Reading mutations in an antibody against a DUF134 protein

The surface this antibody covers is mostly one exposed, proline-rich loop, together with neighboring strand residues and a charged patch at the end of a helix. It belongs to a DUF134 domain-containing protein from the TACK group. Every structure and every verdict here comes from prediction, and no affinity has been measured.

Target sequence: MPRWRWRIQGRGRPPKDRLIRMALRGLVFAPLDNAGVPLQSPPIYLRPDEFEALRLVYLEGKTQEEAANMMRVSRGTLWRALDSGRKKVVQALVERRPLIVGS

Starting antibody Fv: VH: QVQLVQSGSELKKPGASVKVSCKASGYTFTDHSINWVRQAPGQGLEWMGWIKTYVGIPTYAQGFTGRFVFSLDTSVSTAYLQISSLKAEDTAVYYCARRGFTKTRRGYDYIGLDVWGQGTTVTVSS VL: DIQMTQSPSTLSASVGDRVTITCRASQSISNYLAWYQQKPGKAPKLLIYKASNLASGVPSRFSGSGSGTEFTLTISSLQPDDFATYYCQQSFKLPWTFGQGTKLEIK

A model of the two together, with the target as the first chain:
Amino acid sequence: MPRWRWRIQGRGRPPKDRLIRMALRGLVFAPLDNAGVPLQSPPIYLRPDEFEALRLVYLEGKTQEEAANMMRVSRGTLWRALDSGRKKVVQALVERRPLIVGS
Amino acid sequence: QVQLVQSGSELKKPGASVKVSCKASGYTFTDHSINWVRQAPGQGLEWMGWIKTYVGIPTYAQGFTGRFVFSLDTSVSTAYLQISSLKAEDTAVYYCARRGFTKTRRGYDYIGLDVWGQGTTVTVSS
Amino acid sequence: DIQMTQSPSTLSASVGDRVTITCRASQSISNYLAWYQQKPGKAPKLLIYKASNLASGVPSRFSGSGSGTEFTLTISSLQPDDFATYYCQQSFKLPWTFGQGTKLEIK
Repeated sequence: MPRWRWRIQGRGRPPKDRLIRMALRGLVFAPLDNAGVPLQSPPIYLRPDEFEALRLVYLEGKTQEEAANMMRVSRGTLWRALDSGRKKVVQALVERRPLIVGS
Repeated sequence: QVQLVQSGSELKKPGASVKVSCKASGYTFTDHSINWVRQAPGQGLEWMGWIKTYVGIPTYAQGFTGRFVFSLDTSVSTAYLQISSLKAEDTAVYYCARRGFTKTRRGYDYIGLDVWGQGTTVTVSS
Repeated sequence: DIQMTQSPSTLSASVGDRVTITCRASQSISNYLAWYQQKPGKAPKLLIYKASNLASGVPSRFSGSGSGTEFTLTISSLQPDDFATYYCQQSFKLPWTFGQGTKLEIK
């Protein structure tokens, strides 16, 4: 599973450090067409709280109650971030749109 | 209402620099790439490359990887073309154009360069 | 790079004529072909995309056909407003490339 690779996905433009690109406001997953040409349609912006909720529940295996406690939010707030976040990820895949994480 | 408005014509000497602006209005600037197209006097159209406006990362056609720089200022919905060390052969009209698309049930279909700026004439002469 | 070759380079025709302009790609580009019209002193205007789809606001006398390596732009009944240079463009593979243009002159 390439989970650790997704954490650093994006354009490594600074010569020395790909982390400087992430510090430029997030990780980007950019779609290509079948011929390898980059696609640009309206980007989808995954908020930091949406990303964190997804990470805790789906990657780390936390319950929604545990994740809410760790994020210091209500269960309702956690659920809304999770629901919105997972829909955004699926939408980016289905519609082949850029996904900007943490902006 | 959707439009791209370019900066005015420029007369330059060899060795100088020029920066052409391309201001977008009537649409969400970060939804569409901005392409740059050159047309030398009496010649056809030449794709110079594009810039992905949601991240500011350019792609250049092979002949444009040196003295040509694409950039953005998303706060004012504007793309820029900078040409350094100008040469006589850089004399041309420079167009900006966005890549269009239409929404479909499965995402987006792309429709070519659907909106063009009016062009900026750059003349380089001694 | 994919080379796009148009024929003819110049075409003279009369109002009411049916005209056809051909574009050949040096390798298959599927249907990733657009046509543009450019009048003197003006920016190009998109006419056709994906080989055969009419762009918004373009008169129905314009049509496009073809796939693979051979494409045509047809004007079914030439109007005075159609005097222009026409360009094809592939968007199958980077760098995107234009044909050299076809100048349509109306007699």

Heavy and light chain residues carry the prefixes H: and L:, and target residues have none. Numbering is sequential along each chain. Each design is made from, and compared with, the best so far, called the incumbent.

At the start, the heavy chain surrounds the target loop from P38 to P43, with H:T30, H:S33 and H:T53 hydrogen bonding to Q40. H:Y54 lies against a largely hydrophobic patch that includes V28, P98 and I100, while H:K103 forms a salt bridge with E95. The light chain meets A35 and V37.

Design 1 changes I to K at position H:57, in CDR-H2, where the isoleucine grazes R21. Per the model, this probably lowers affinity a great deal. No reliable pose emerges. Repulsion from nearby arginines is conceivable, but there are no contacts to confirm it.

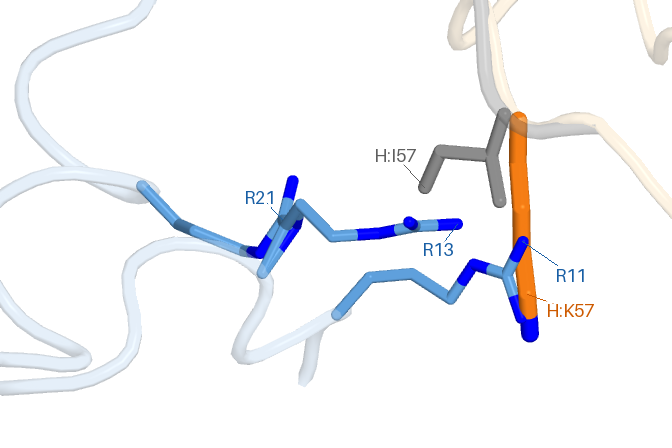
H:I57K laid onto the earlier pose near R11, R13 and R21, with the old side chain gray, the new one orange and target residues blue. These views use one predicted model apiece and draw its polar contacts as dashes; the text follows the consensus of the predictions, so the two can differ.

Design 2 changes K to R at position L:93, a CDR-L3 residue in marginal contact with V37. The predicted interaction suffers badly. The model cannot place the antibody with confidence, and the contacts do not explain why a swap that preserves charge costs so much.

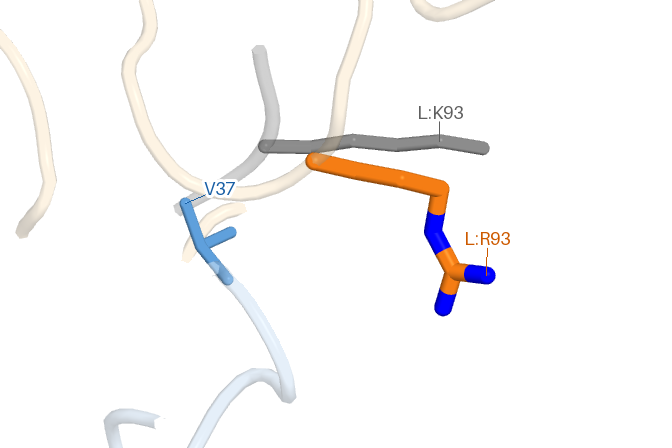
L:K93R beside V37.

Design 3 makes three CDR-H3 mutations: K to R at position H:103, G to S at H:107 and Y to F at H:108. The lysine pairs with E95, the glycine brushes it, and the tyrosine rests on S41, P42 and R97. In the computational screen, the trio is predicted to weaken binding sharply. Again the pose is uncertain. A reshaped salt bridge, a less flexible backbone or the missing hydroxyl could each be responsible.

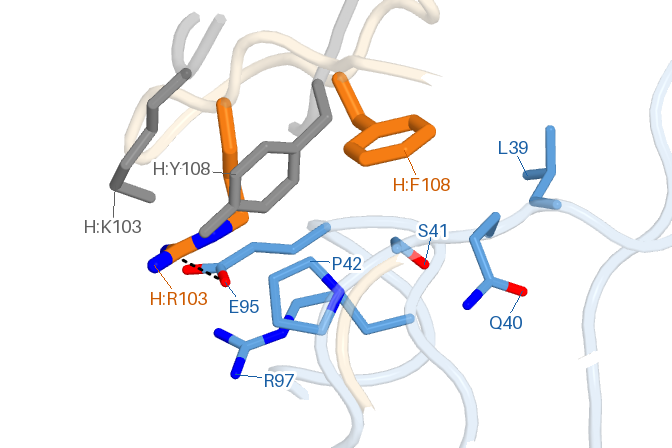
H:Y108F and H:K103R with S41, P42, E95 and R97.

Design 4 changes I to E at position H:57, the residue that skims R21. Introducing glutamate is expected to lower binding severely, and it yields no dependable pose. Since both charges fare poorly here, simple repulsion looks inadequate. In this background, losing the isoleucine may be what matters.

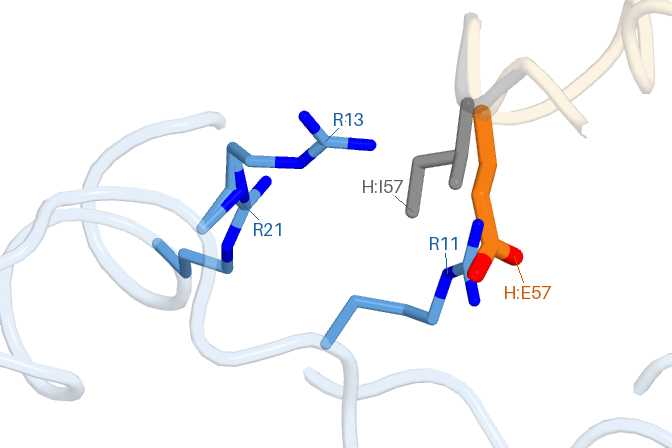
H:I57E laid onto the earlier pose near R11, R13 and R21.

Design 5 changes K to D at position H:52, where the lysine lightly touches P38 and Q40. By the model's reckoning, this variant is a weaker binder than the incumbent. The antibody shifts, the aspartate retains only a faint contact with Q40, and H:S33 stops packing against that glutamine. A short, charged side chain is probably a poor neighbor for the nonpolar ring of P38.

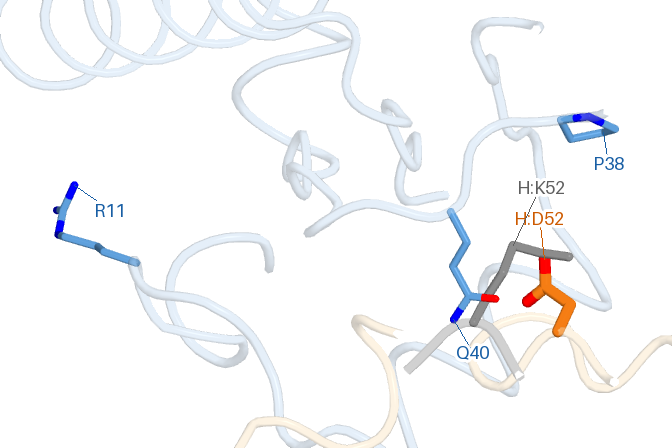
H:K52D with R11, P38 and Q40.

Design 6 changes P to V at position H:58, F to Y at H:101 and Y to L at H:110. The proline has no stable partner, the phenylalanine covers S41 and P42, and the tyrosine lies on L39 and Q40 while hydrogen bonding to S41. In prediction, this form performs about on a par with the incumbent, which stays.

In a shifted pose, H:V58 meets R7 and Q9 and makes a backbone hydrogen bond with R7, while H:I57 reaches W6. However, H:Y101 keeps only P42, and H:L110 hardly reaches L39 and Q40. Gains near the target's N terminus may offset losses on the central loop.

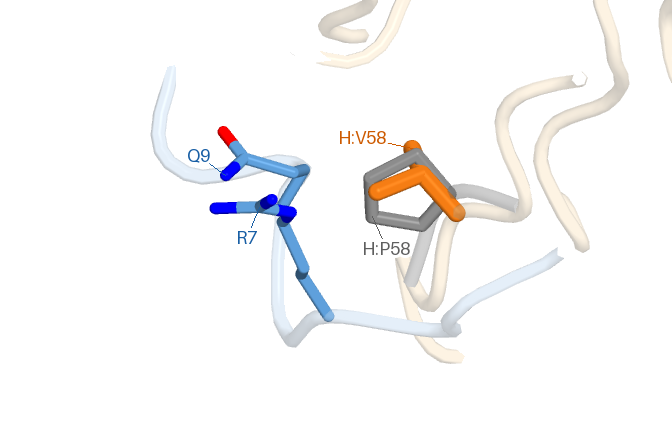
H:P58V near R7 and Q9, with the old binder laid onto the new pose.

Design 7 changes I to A at position H:57, shortening the side chain that grazes R21. The model suggests that affinity drops, though less steeply than with lysine or glutamate. The pose is again unresolved. Alanine adds no charge, so the isoleucine's bulk or its influence on loop shape seems useful in the starting antibody.

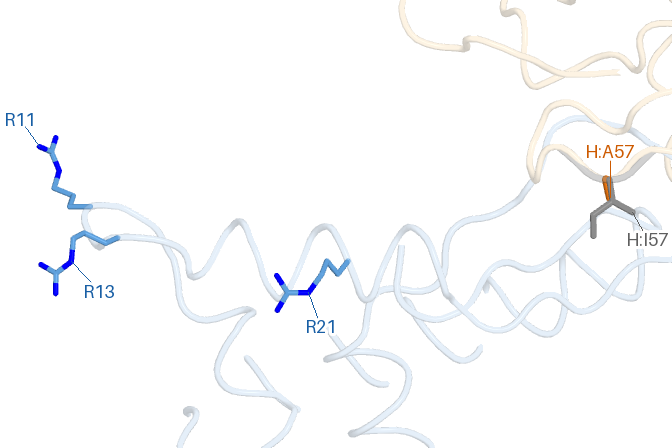
H:I57A with R11, R13 and R21.

Design 8 changes Y to Q at position H:110 alone, replacing the ring that contacts L39, Q40 and S41. The predicted interaction benefits, and this design becomes the incumbent.

The glutamine still packs against L39 and Q40, but now hydrogen bonds to the backbone of Q40 in place of S41. As the antibody resettles, H:S33 trades packing on Q40 for another hydrogen bond, H:K52 settles on P38, and H:R99 bonds to the P38 backbone. H:T30 and H:T53 lose their backbone bonds to Q40. A slim side chain ending in an amide plausibly suits this exposed loop because it can both pack and satisfy a backbone polar group, which the leucine of design 6 cannot do.

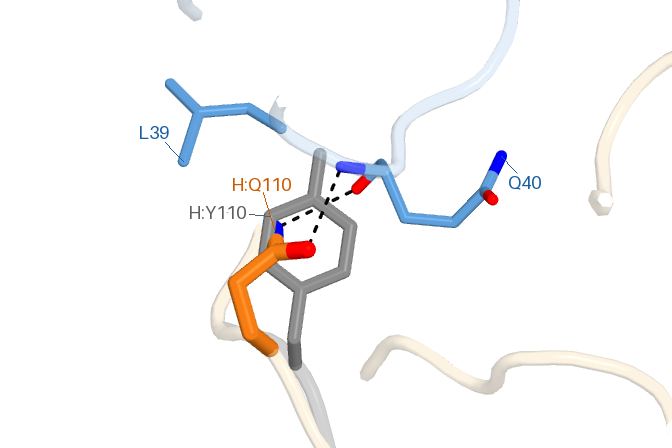
H:Y110Q with L39 and Q40, the old binder laid onto the new pose.

Design 9 changes K to L at position H:52, N to S at L:53 and K to R at L:93. H:K52 rests on P38, L:N53 has no lasting contact, and L:K93 brushes V37. The screen predicts stronger binding, so all three mutations are carried forward.

H:L52 stays on P38, and the two light chain residues gain nothing directly. Elsewhere, H:S33 packs against Q40 again, H:W50 reaches V37, and H:P58 forms a backbone hydrogen bond with R7. Leucine against proline is an appealing hydrophobic match, but its contribution is not isolated. The arginine that was costly in design 2 is accommodated in this company.

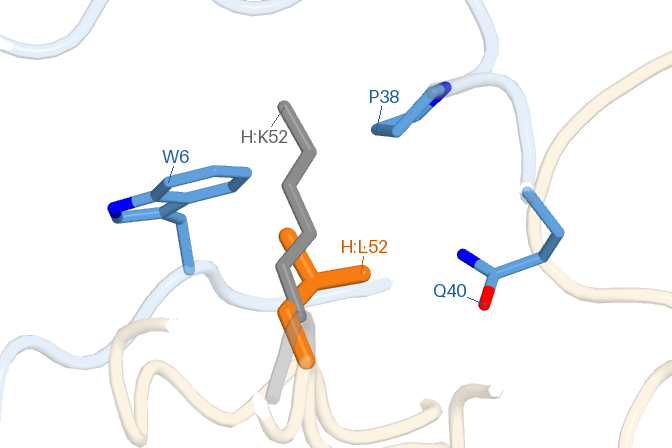
H:K52L with W6, P38 and Q40.

Design 10 changes D to G at position H:31, L to P at L:94 and W to A at L:96. The aspartate sits on P42, the leucine on W4 and V37, and the tryptophan just reaches V37. These mutations are expected to lower binding drastically.

H:G31 only skims S41 through P43, L:P94 keeps V37 but not W4, and L:A96 loses touch. The pose moves, bringing H:Y54 onto V28 but breaking the H:S33 backbone bond to Q40 and the contacts of H:W50 with P38 and H:V55 with L24. Trimming side chains at both ends of the target loop probably leaves it poorly supported.

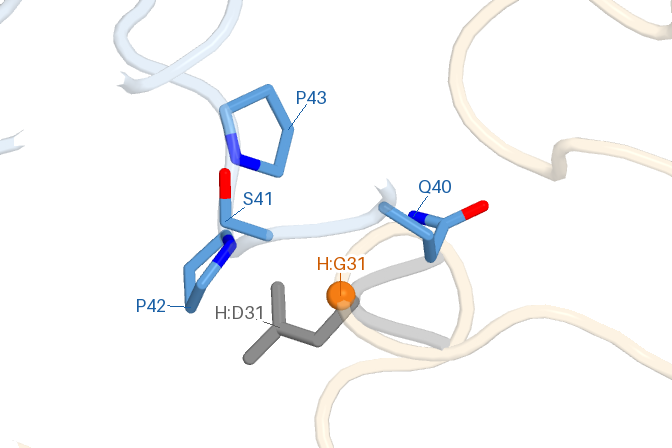
H:D31G with Q40, S41, P42 and P43.

Design 11 changes D to L at position H:31, F to R at H:101 and P to I at L:95. The old residues pack on P42, on Q40 through P42, and on R3, respectively. The model rates this variant a weaker binder than the incumbent.

In the altered pose, H:L31 covers S41 and P42, and H:R101 exchanges the ring's packing for a hydrogen bond to the Q40 backbone. L:I95 has no partner. H:T53 gains bonds to Q40, but H:S33 loses one and H:Y54 leaves I100. The new polar contacts may not repay the lost nonpolar packing.

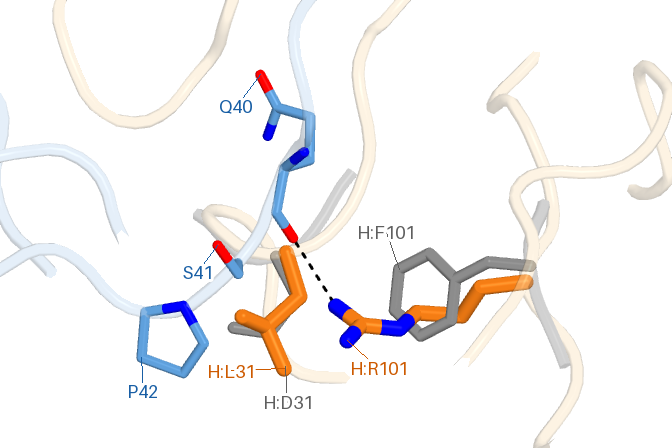
H:D31L and H:F101R with Q40, S41 and P42, the old binder laid onto the new pose.

Design 12 restores three starting residues: L to K at position H:52, Q to Y at H:110 and R to K at L:93. The leucine lies on P38, the glutamine touches L39 and bonds to the Q40 backbone, and the arginine grazes V37. This form is predicted to perform worse than the incumbent.

H:Y110 packs on L39 and Q40 without the hydrogen bond, and H:K52 holds P38 only loosely. The pose shifts, restoring H:T53's bonds to Q40 but dropping contacts with W6, R7 and L24. The result agrees with design 8 and suggests that serine at L:53 cannot sustain the gains by itself.

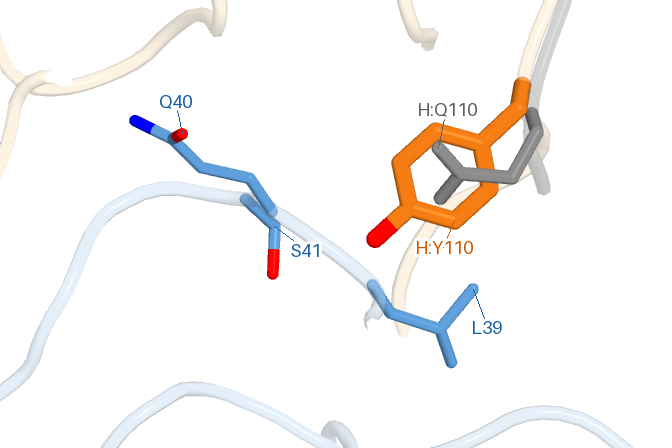
H:Q110Y with L39, Q40 and S41.

Design 13 changes I to K at position H:57, D to E at H:109 and W to F at L:96. The isoleucine now packs on W6, the aspartate has no regular partner, and the tryptophan brushes V37. Per the model, the combination probably boosts affinity, and it becomes the incumbent.

Neither H:K57 nor H:E109 holds a target contact, while L:F96 packs against V37. The antibody shifts away from L24 and R7, H:T53 regains two hydrogen bonds to Q40, and H:K103 packs against E95. The smaller ring may fit V37 better, although the three mutations cannot be separated. Lysine at H:57, so damaging in design 1, shows how much a prediction can depend on the surrounding sequence.

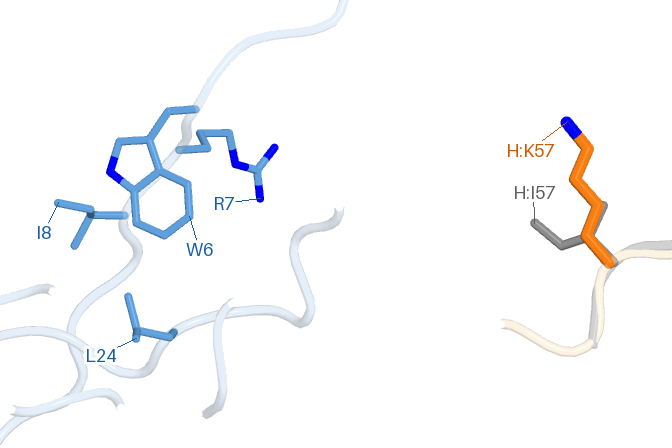
H:I57K with W6, R7, I8 and L24.

Design 14 changes R to E at position H:99, Y to I at H:108 and F to T at L:92. The arginine skims V37 and P38, and the phenylalanine covers A35. The tyrosine spans S41, P42, E95 and R97, with a backbone hydrogen bond to E95. The modelled interaction suffers heavily.

H:E99 makes no contact, H:I108 keeps only S41 and R97, and L:T92 merely grazes A35 and V37. H:S33 also loses its backbone bond to Q40. Removing two aromatic faces likely thins the interface, and the charge reversal may add to the cost.

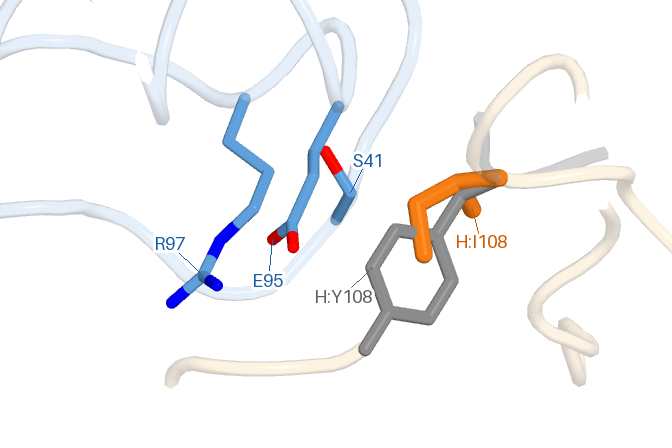
H:Y108I with S41, E95 and R97, the old binder laid onto the new pose.

Design 15 changes V to K at position H:55, R to F at L:93 and F to V at L:96. The valine packs on V28, while the arginine lightly and the phenylalanine firmly touch V37. The screen predicts much weaker binding.

H:K55 still meets V28, but brings a charge to a hydrophobic spot. Neither new light chain residue holds V37, and packing is lost between L:Y32 and A35 and between H:K103 and E95. Like alanine in design 10, valine at L:96 seems too short to reach.

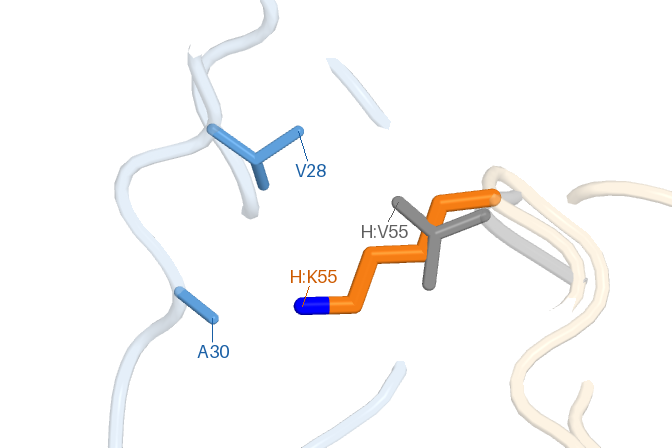
H:V55K with V28 and A30.

Design 16 changes S to R at position H:33, V to Q at H:55 and Y to H at H:108. The serine packs on and bonds to Q40, the valine touches V28, and the tyrosine bridges the central loop and E95. Introducing these mutations is expected to lower binding greatly.

H:R33 keeps Q40 and adds a bond to the P38 backbone, and H:Q55 remains on V28. However, H:H108 loses E95, H:W50 leaves P38, and L:F92 leaves A35. The large arginine may crowd the loop, while histidine appears to span less than tyrosine.

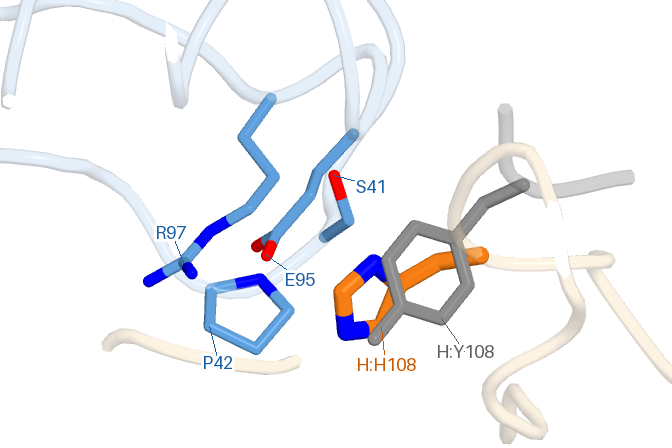
H:Y108H with S41, P42, E95 and R97.

Design 17 changes Y to D at position H:108 alone, replacing the ring that lies across S41, P42, E95 and R97. By the model's reckoning, this variant binds more weakly than the incumbent.

The aspartate hydrogen bonds to S41, touches R97 and keeps the backbone bond with E95. Yet it loses P42 and places a negative charge near E95, while H:K103 stops packing on E95 and approaches the similarly charged R97. Lost ring packing and these repulsions probably outweigh the new hydrogen bond.

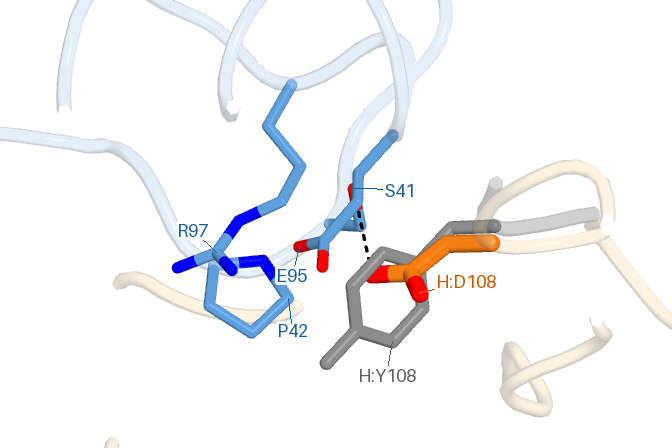
H:Y108D with S41, P42, E95 and R97, the old binder laid onto the new pose.

The best overall is design 13, which has a confidently modelled interface and is predicted to bind far better than the start. It carries H:K52L, H:I57K, H:D109E, H:Y110Q, L:N53S, L:K93R and L:W96F.

Its sequence is: VH: QVQLVQSGSELKKPGASVKVSCKASGYTFTDHSINWVRQAPGQGLEWMGWILTYVGKPTYAQGFTGRFVFSLDTSVSTAYLQISSLKAEDTAVYYCARRGFTKTRRGYEQIGLDVWGQGTTVTVSS VL: DIQMTQSPSTLSASVGDRVTITCRASQSISNYLAWYQQKPGKAPKLLIYKASSLASGVPSRFSGSGSGTEFTLTISSLQPDDFATYYCQQSFRLPFTFGQGTKLEIK

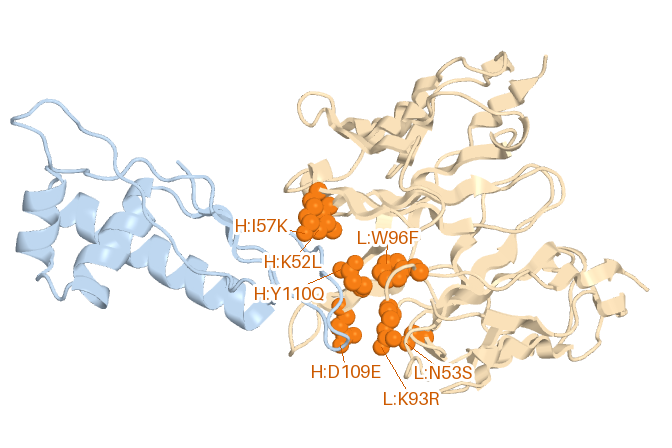
The whole final complex, with the target pale blue, the binder pale orange and side chains that differ from the start as orange spheres.

For this target, the predictions favor a binder centered on Q40, with small polar residues at H:30, H:33 and H:53 supplying hydrogen bonds and glutamine at H:110 reaching its backbone. That glutamine is the only gain traced to a single mutation. Around this center they favor aromatic and nonpolar packing: H:W50 on V37 and P38, H:Y54 and H:V55 at V28, H:F101 on S41 and P42, and L:Y32, L:F92 and L:F96 against A35 and V37. At the charged patch, they favor lysine at H:103 opposite E95 and tyrosine at H:108 spanning P42, E95 and R97.

The predictions argue against aspartate at H:52 or H:108. More tentatively, since those mutations come in groups, they discourage shrinking the contact rings, enlarging H:33 or making H:55 polar. Peripheral positions such as H:57 and L:93 have no fixed preference and need to be judged afresh in each incumbent.